The target is a DUF3168 domain-containing protein from Streptomyces, possibly a single domain of it. The site is a surface of beta strands and neighboring loops that mixes hydrophobic and polar side chains.

Target sequence: MASRVPEVIARLVALGKADPLLAGVYVSDGPEVTATSRPDWLIIGFDGDPNGDFEAAQSVVEWTDLGGTGREEEFQVTCAAATKRGDTNAPAARLRVEEIGARPEVWLRDDPTLGLPSLTAWVSGTRLVQDQTDNGVQTVLLMTVSGRAFT

The binder is a nanobody (VHH), starting from: QVQLQESGGGLVQAGGSLRLSCAASGNTSSLYISGWYRQAPGKERELVASITIFDFTNYADSVKGRFTISRDNAKNTVYLQMNSLKPEDTAVYYCAADTNLGLTYREFARGNPDYWGQGTQVTVSS

The predicted pose of the binder on its target:
């Protein structure tokens, strides 16, 4: 039984790359090892656990059908919007990551199925992390996309 | 599994420069933050510099303005450029990395990073 999570990630990445309001934002499928001078990011599909299992968002598969004839997958996909600035303007940094992070909320509000059969998803939570550094303010908005799918 | 391999250590006179390299192999796409620790004889290990996948960098006060951390995307390598070296910089330098999203500099400095290299000796003579 294959997880529906890869489809969800692929659709969210495609939406991000096509969204004109994210022009200039680096949209990626999961964490990429890329050096870049780009200040703004949207990463879709993070491994958010130090013990490092992206599949952990899929660990609740099978909860509702112990008989084994039909399956419900409950999943979580972690995403991150991030910005860095060369100054100490923390309010602007927060506004920027909220602006970037608002896009997945709009996409899922417009179509909670992402065009996929037997699936719904929504943004279930966010966590803001902000650092003031010698290189300016650095801000990350972590976002959880939760959903259910029937397979 | 990620493996980290340091290189570039050695002996240098005070005021000199060295560049350390940390080559990562394995599942490197899972890494969120990487950095350099150092441990001098008889002292506790301390975080010197860190860099995230967003190129967010941070430094310990003792090295600000002298050390620069950077990445090379094509080589999966993190660098520490060390300038204006002092005898107090003498230590074993360890590359470290962690997969935990949103980890701040302070949290990385206090924690037990997921991955460590074996270390490279830097000796600064006066």
């Amino acid at each position: 039984m294959a997880s529906r999570v890869p489809e969800v990630i692929a659709r969210l990445v495609a939406l991000g790359k096509a969204d004109p309001l994210l022009a200039g934002v680096y949209v990626s499928d999961g964490p990429e090892v890329t050096a870049t001078s780009r200040p703004d990011w949207l990463i879709i599909g993070f491994d958010g656990d130090p013990n490092g299992d992206f599949e952990a968002a899929q660990s609740v598969v099978e909860w509702t059908d112990l008989g084994g004839t039909g399956r419900e997958e409950e999943f979580q996909v972690t995403c991150a919007a991030a910005t860095k600035r060369g100054d100490t303007n923390a309010p602007a940094a927060r506004l920027r990551v909220e602006e970037i992070g608002a896009r997945p909320e709009v996409w899922l509000r417009d179509d909670p199925t992402l065009g996929l059969p037997s699936l719904t998803a929504w943004v279930s939570g966010t966590r803001l992390v902000q650092d003031q550094t010698d290189n300016g303010v650095q801000t990350v908005l972590l976002m959880t996309v939760s959903g259910r799918a029937f397979t | 599994q990620v493996q980290l391999q340091e290189s570039g250590g050695g002996l240098v006179q005070a005021g000199g420069s060295l560049r350390l390299s940390c080559a990562a192999s394995g599942n490197t796409s899972s890494l969120y933050i990487s950095g350099w620790y150092r441990q001098a004889p008889g002292k506790e290990r301390e975080l010197v510099a860190s860099i995230t996948i967003f190129d967010f960098t941070n430094y310990a006060d003792s090295v600000k303005g002298r050390f620069t951390i950077s990445r090379d995307n094509a080589k999966n390598t993190v660098y520490l450029q060390m300038n204006s070296l002092k005898p107090e910089d003498t230590a074993v330098y360890y590359c470290a990395a962690d997969t935990n999203l949103g980890l701040t500099y302070r949290e990385f400095a206090r924690g037990n990073p997921d991955y460590w290299g074996q270390g490279t000796q830097v000796t600064v003579s006066s």

All structures are computed, and each effect comes from comparing predicted interfaces, with nothing measured. Each step mutates the reference, meaning the best binder so far. Numbering runs sequentially along each chain, without an antibody scheme.

## Step 1: T104K

Thr104 in CDR3 rests against target Asp131. What does T104K do?

Result: A large predicted loss. The binder can no longer be placed reliably. Although lysine could pair with aspartate, its long side chain may not fit here.

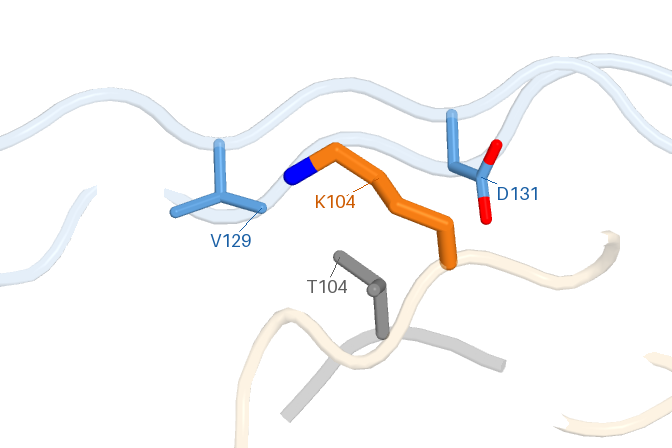
T104K near target Val129 and Asp131, with the old side chain gray, the new one orange and target residues blue. The close-ups each come from a single predicted structure, whose polar contacts are dashed; the description keeps to bonds found in a majority of the models.

## Step 2: F54G

Binder Phe54 in CDR2 nestles among target Trp41, Ile43, Ala82 and Val140. How does F54G fare?

Result: It is strongly disfavored by the calculation, and no dependable binding geometry emerges. Removing the ring probably leaves this hydrophobic patch uncovered.

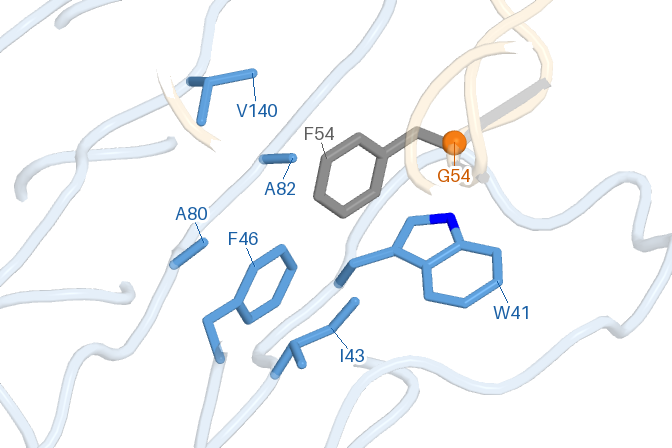
F54G overlaid on the reference pose, with target Trp41, Ile43, Ala82 and Val140.

## Step 3: S29L/T99Y/N100Y/D114Y

Ser29 in CDR1 grazes target Pro31. In CDR3, Thr99 and Asn100 skim the loop around target Pro50, while Asp114 has no stable partner. What follows from S29L/T99Y/N100Y/D114Y?

Result: The set is predicted to be highly deleterious. Placement becomes uncertain, perhaps because tyrosines crowd the loop, but no single mutation can be blamed.

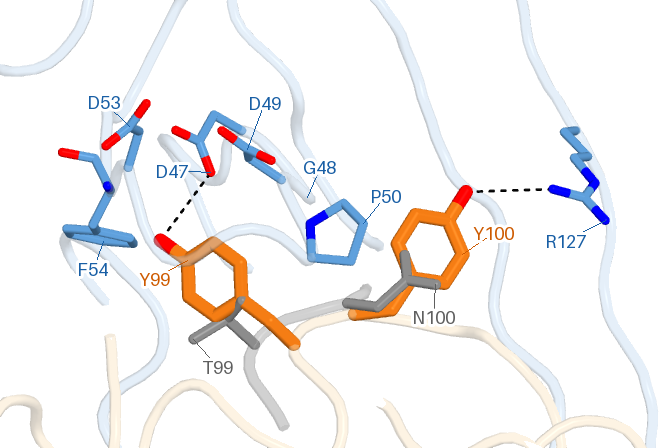
T99Y/N100Y near target Asp49, Pro50 and Phe54.

## Step 4: S29I/L101I/G102Y

Leu101 in CDR3 lies against target Phe46 and Leu142, while Ser29 and Gly102 brush target Pro31 and Val129, respectively. How does S29I/L101I/G102Y compare?

Result: The predicted loss is large, with no trustworthy pose. Added branching or bulk may distort CDR3.

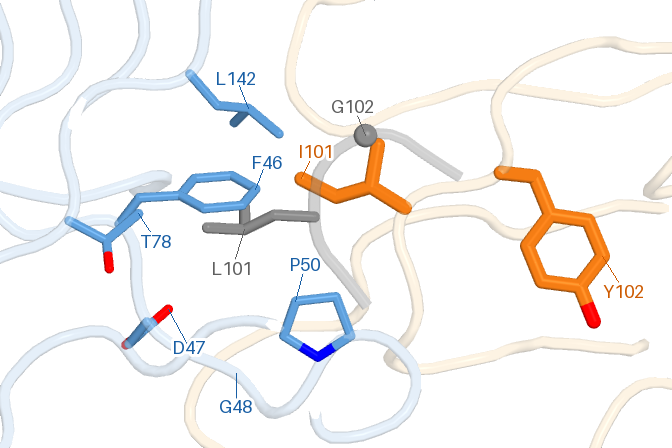
L101I/G102Y near target Phe46, Pro50 and Leu142.

## Step 5: L101P

What does L101P do at the CDR3 leucine touching target Phe46 and Leu142?

Result: A predicted gain, making this the new reference. Pro101 keeps both contacts and adds a backbone hydrogen bond to target Arg127. Its ring may hold the loop in a suitable shape.

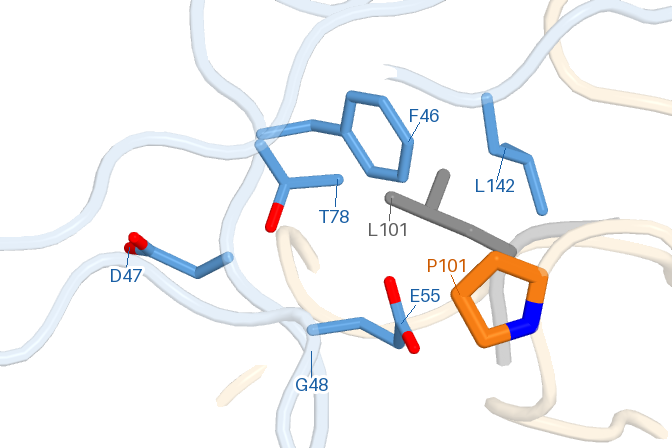
L101P near target Phe46, Gly48 and Leu142.

## Step 6: T57I

Thr57 in CDR2 now only grazes target Asn135 and Gln138. What is the effect of T57I?

Result: It is disfavored by the calculation. Ile57 makes a backbone hydrogen bond to target Asn135, and binder Asp55 gains one to target Lys84, so the contacts do not explain the loss.

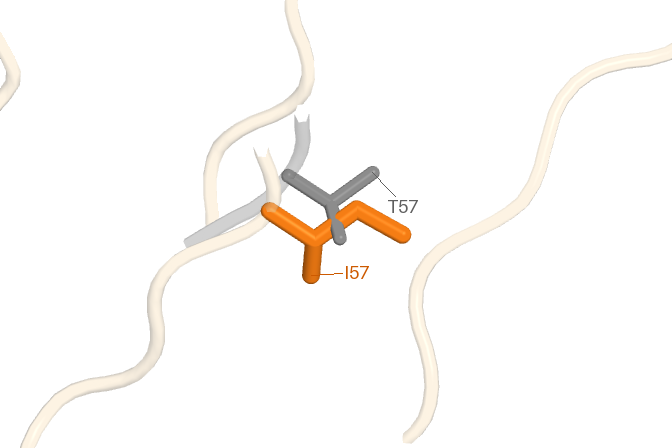
T57I, with no target residue close enough to draw.

## Step 7: S30R/F54H/P101I

Ser30 in CDR1 bonds backbone to backbone with target Asp47 and touches target Gly48. Binder Phe54 covers the patch around target Trp41, and Pro101 meets target Phe46, Arg127 and Leu142. How does S30R/F54H/P101I fare?

Result: A large predicted loss, leaving the pose unresolved. Polar histidine may suit the patch poorly, and isoleucine lacks proline's rigidity, but these effects cannot be separated.

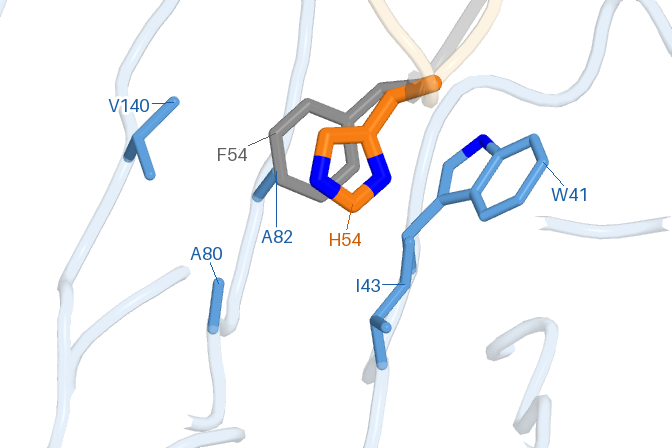
F54H overlaid on the reference pose, with target Trp41, Ile43 and Val140.

## Step 8: T28I/S29A/T52N/T99N

Thr28 in CDR1 and Thr52 in CDR2 lack stable partners, Ser29 hydrogen-bonds to target Asp47, and Thr99 brushes target Asp49. What does T28I/S29A/T52N/T99N do?

Result: It is predicted to be beneficial and becomes the reference. Asn52 hydrogen-bonds to target Gln138, and Asn99 leans on target Phe54. Ile28 and Ala29 make no lasting contact, and hydrogen bonds from binder Phe54 to target Trp41 and binder Arg71 to target Glu32 disappear. The asparagines' contacts may outweigh these losses, though neither is tested alone.

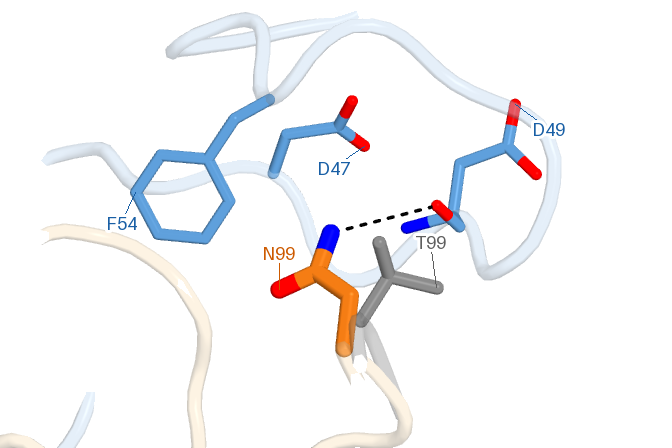
T99N near target Asp47, Asp49 and Phe54.

## Step 9: P101I/T104R/Y105L

In CDR3, Pro101 contacts target Phe46, Arg127 and Leu142, Thr104 meets target Asp131, and Tyr105 engages target Asp131 and Thr133. What follows from P101I/T104R/Y105L?

Result: The trio is heavily disfavored by the calculation. Arg104 bonds to the backbone of target Gln130 and Leu105 keeps tyrosine's contacts, but Ile101 lacks the bond to target Arg127. The pose shifts, adding bonds to target Asp134 while separating binder Phe54 from target Val140 and binder Asn58 from target Thr133. Reshaping CDR3 apparently disturbs CDR2 too.

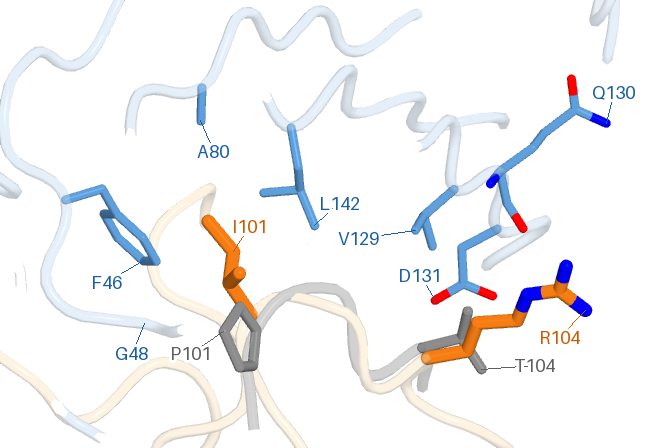
P101I/T104R near target Phe46, Gln130, Asp131 and Leu142.

## Step 10: D55G/N112D/D114K

Asp55 in CDR2 has a backbone hydrogen bond to target Lys84, while Asn112 and Asp114 in CDR3 have no consistent contact. How does D55G/N112D/D114K compare?

Result: A predicted gain, and all three carry forward. Lys114 hydrogen-bonds to the backbone of target Pro50, whereas Gly55 and Asp112 lack stable partners. Binder Val2 and Leu31 now reach target Phe54, and binder Phe54 regains its bond to target Trp41, though binder Thr57 loses one to target Asn135. Together the mutations may seat the binder better.

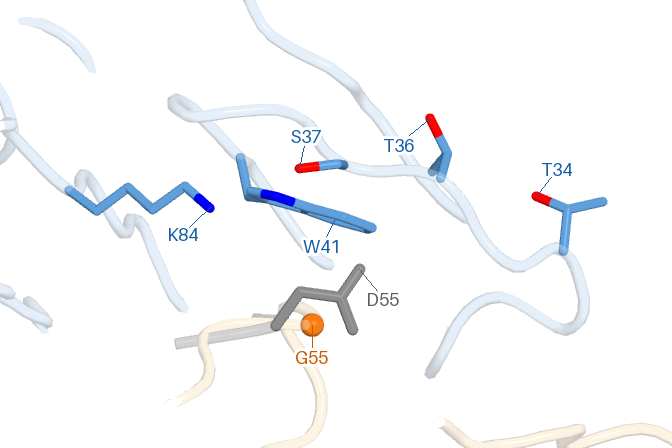
D55G near target Thr36, Trp41 and Lys84.

## Step 11: G102S

Gly102 in CDR3 lightly touches target Arg127, Val129 and Leu142. What does G102S do?

Result: It is predicted to be strongly deleterious. Ser102 hydrogen-bonds to target Arg127, but binder Pro101 loses its own bond there and its contact with target Pro50. The loop may need a backbone shape that glycine adopts most easily.

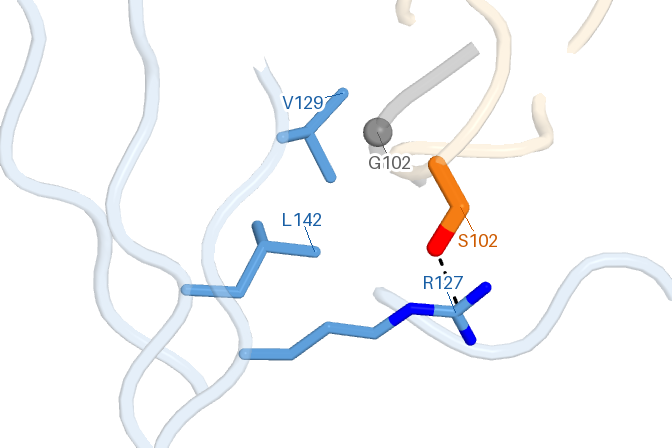
G102S near target Arg127, Val129 and Leu142.

## Step 12: G102Y

What happens when G102Y puts a ring at the same spot, beside target Arg127, Val129 and Leu142?

Result: A large predicted loss. Tyr102 lies against target Pro50, Arg127 and Leu142, but binder Leu31 and Tyr32 lose their packing with target Phe54 and Phe46. The salt bridge from binder Lys64 to target Asp134 also breaks. The ring probably displaces other parts of the interface.

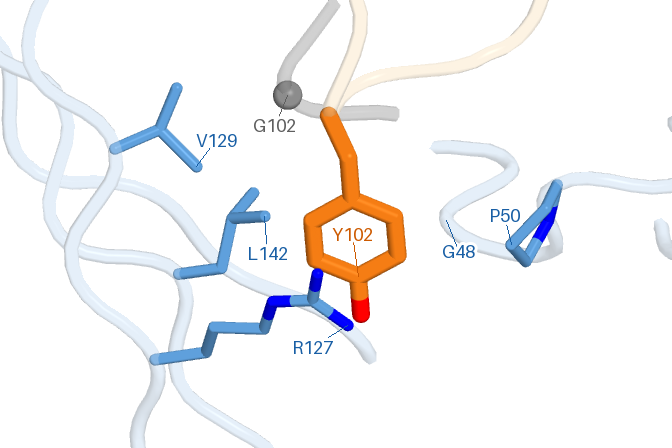
G102Y near target Pro50, Arg127 and Leu142.

## Step 13: F56R

Phe56 in CDR2 contacts target Trp41, Ala82, Thr83, Lys84 and Gln138. How does F56R fare?

Result: It is sharply disfavored by the calculation, which finds no convincing pose. Arginine likely sacrifices aromatic packing and may repel target Lys84.

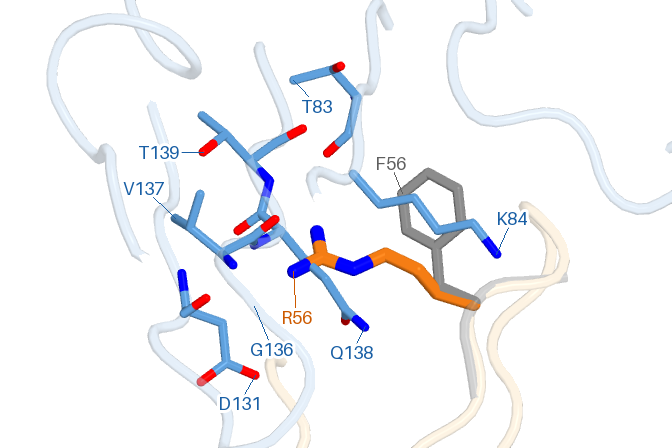
F56R overlaid on the reference pose, with target Thr83, Lys84 and Gln138.

## Step 14: N27S/F54L/F56Y

Asn27 in CDR1 has no regular partner, while binder Phe54 and Phe56 share target Trp41 and Ala82. What is the effect of N27S/F54L/F56Y?

Result: The predicted loss is large, and placement is unreliable. The patch may reject even conservative replacements, although the mutations are not tested separately.

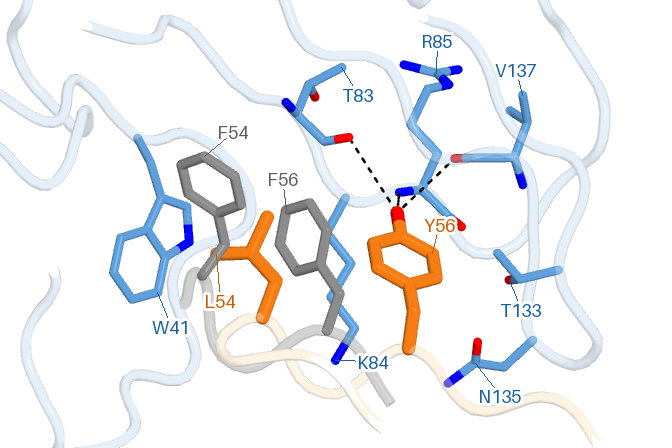
F54L/F56Y near target Trp41, Thr83 and Lys84.

## Step 15: N58R/G102L/Y105F/R106S

Asn58 in CDR2 hydrogen-bonds to target Thr133 and Gln138. In CDR3, Gly102 skims the surface around target Val129, Tyr105 has a backbone bond to target Asp131, and Arg106 grazes target Asp131 and Gln132. What does N58R/G102L/Y105F/R106S do?

Result: The set is predicted to be highly deleterious, with no settled pose. Losing the bonds of Asn58 or the flexibility of Gly102 could be responsible.

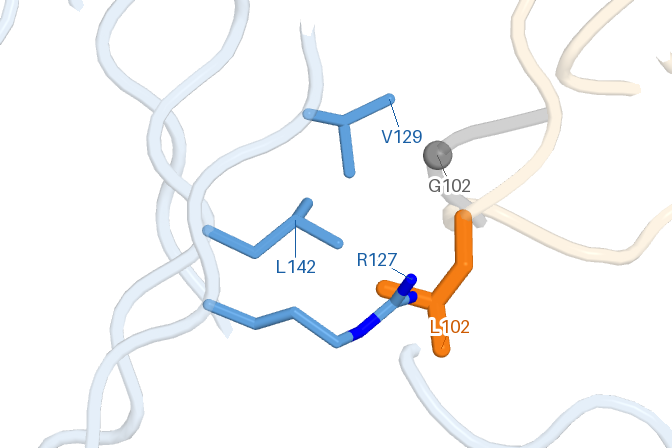
G102L overlaid on the reference pose, with target Arg127, Val129 and Leu142.

## Step 16: I28L/L31D/Y59W

In CDR1, Ile28 lacks a stable contact and Leu31 rests on target Phe54. Tyr59 in CDR2 brushes target Asn135. How does I28L/L31D/Y59W compare?

Result: A large predicted loss. Trp59 settles against target Asn135, but Asp31 only grazes target Pro31 and Asp47. Binder Tyr32, Lys64 and Asn99 lose contacts, while binder Asn58 and Tyr105 gain some. Placing a negative charge near target Asp47 may contribute.

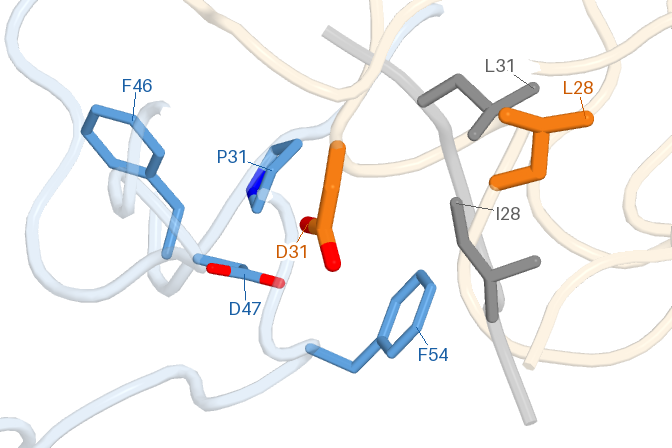
I28L/L31D near target Pro31, Asp47 and Phe54.

## Step 17: R106S

Arg106 in CDR3 makes only glancing contact with target Asp131 and Gln132. What does R106S do alone?

Result: It is favored by the calculation and becomes the reference. Ser106 hydrogen-bonds to target Asp131 through both backbone and side chain, and binder Tyr105 gains contact with target Thr133, although binder Lys64 loses its salt bridge. A short hydroxyl probably reaches the aspartate more easily than arginine does. The loss in step 15 thus likely arises from the other mutations.

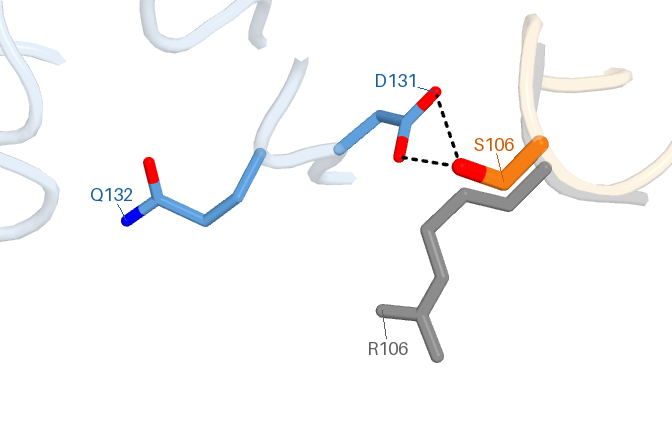
R106S near target Asp131 and Gln132.

## Step 18: G102L

Gly102 still skims target Arg127, Val129 and Leu142. How does G102L fare alone?

Result: It is predicted to be strongly deleterious. Leu102 presses against all three, but binder Pro101 loses its bond to target Arg127. As with serine and tyrosine, a side chain here seems to disturb the surrounding fit.

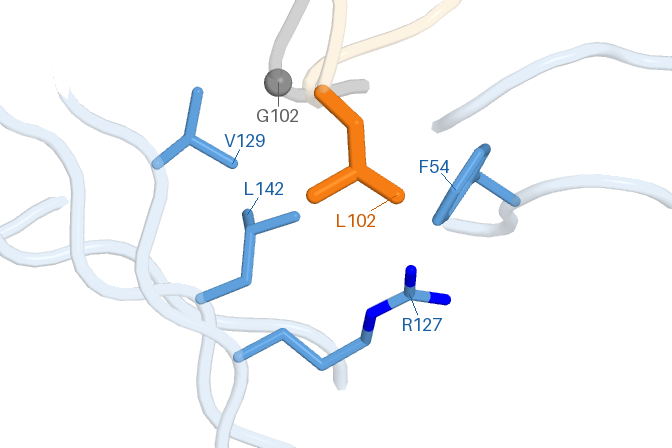
G102L near target Arg127, Val129 and Leu142.

## What the target wants

The best design comes from step 17 and carries T28I/S29A/T52N/D55G/T99N/L101P/R106S/N112D/D114K. It shows a large predicted gain over the start, with a confidently modelled interface.

Its sequence: QVQLQESGGGLVQAGGSLRLSCAASGNIASLYISGWYRQAPGKERELVASINIFGFTNYADSVKGRFTISRDNAKNTVYLQMNSLKPEDTAVYYCAADNNPGLTYSEFARGDPKYWGQGTQVTVSS

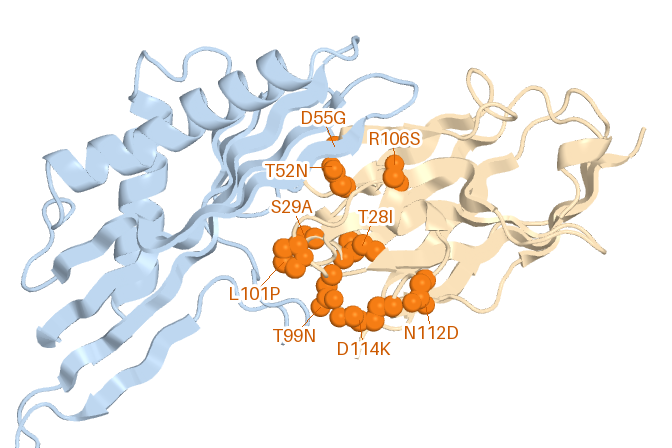
The final complex, with the target pale blue, the binder pale orange and side chains that differ from the start as orange spheres.

In CDR2, the predictions favor hydrophobic Ile53, Phe54 and Phe56 over the surface formed by target Trp41, Ile43, Phe46, Ala82 and Val140, with polar Asn58 bonding to target Thr133 and Gln138. In CDR3, they favor rigid Pro101 and bare Gly102 beside target Arg127 and Leu142. Target Asp131 is best met by the binder's small, polar Thr104 and Ser106 and the backbone of Tyr105. Binder Asn99 and Lys114 reach target Phe54 and Pro50, though their support comes only from combined mutations.

The predictions disfavor replacing either CDR2 phenylalanine, adding a side chain at binder position 102, or offering target Asp131 a long, positive side chain from position 104 or 106. A new local contact is not enough when it costs contacts that hold the rest of the binder in place.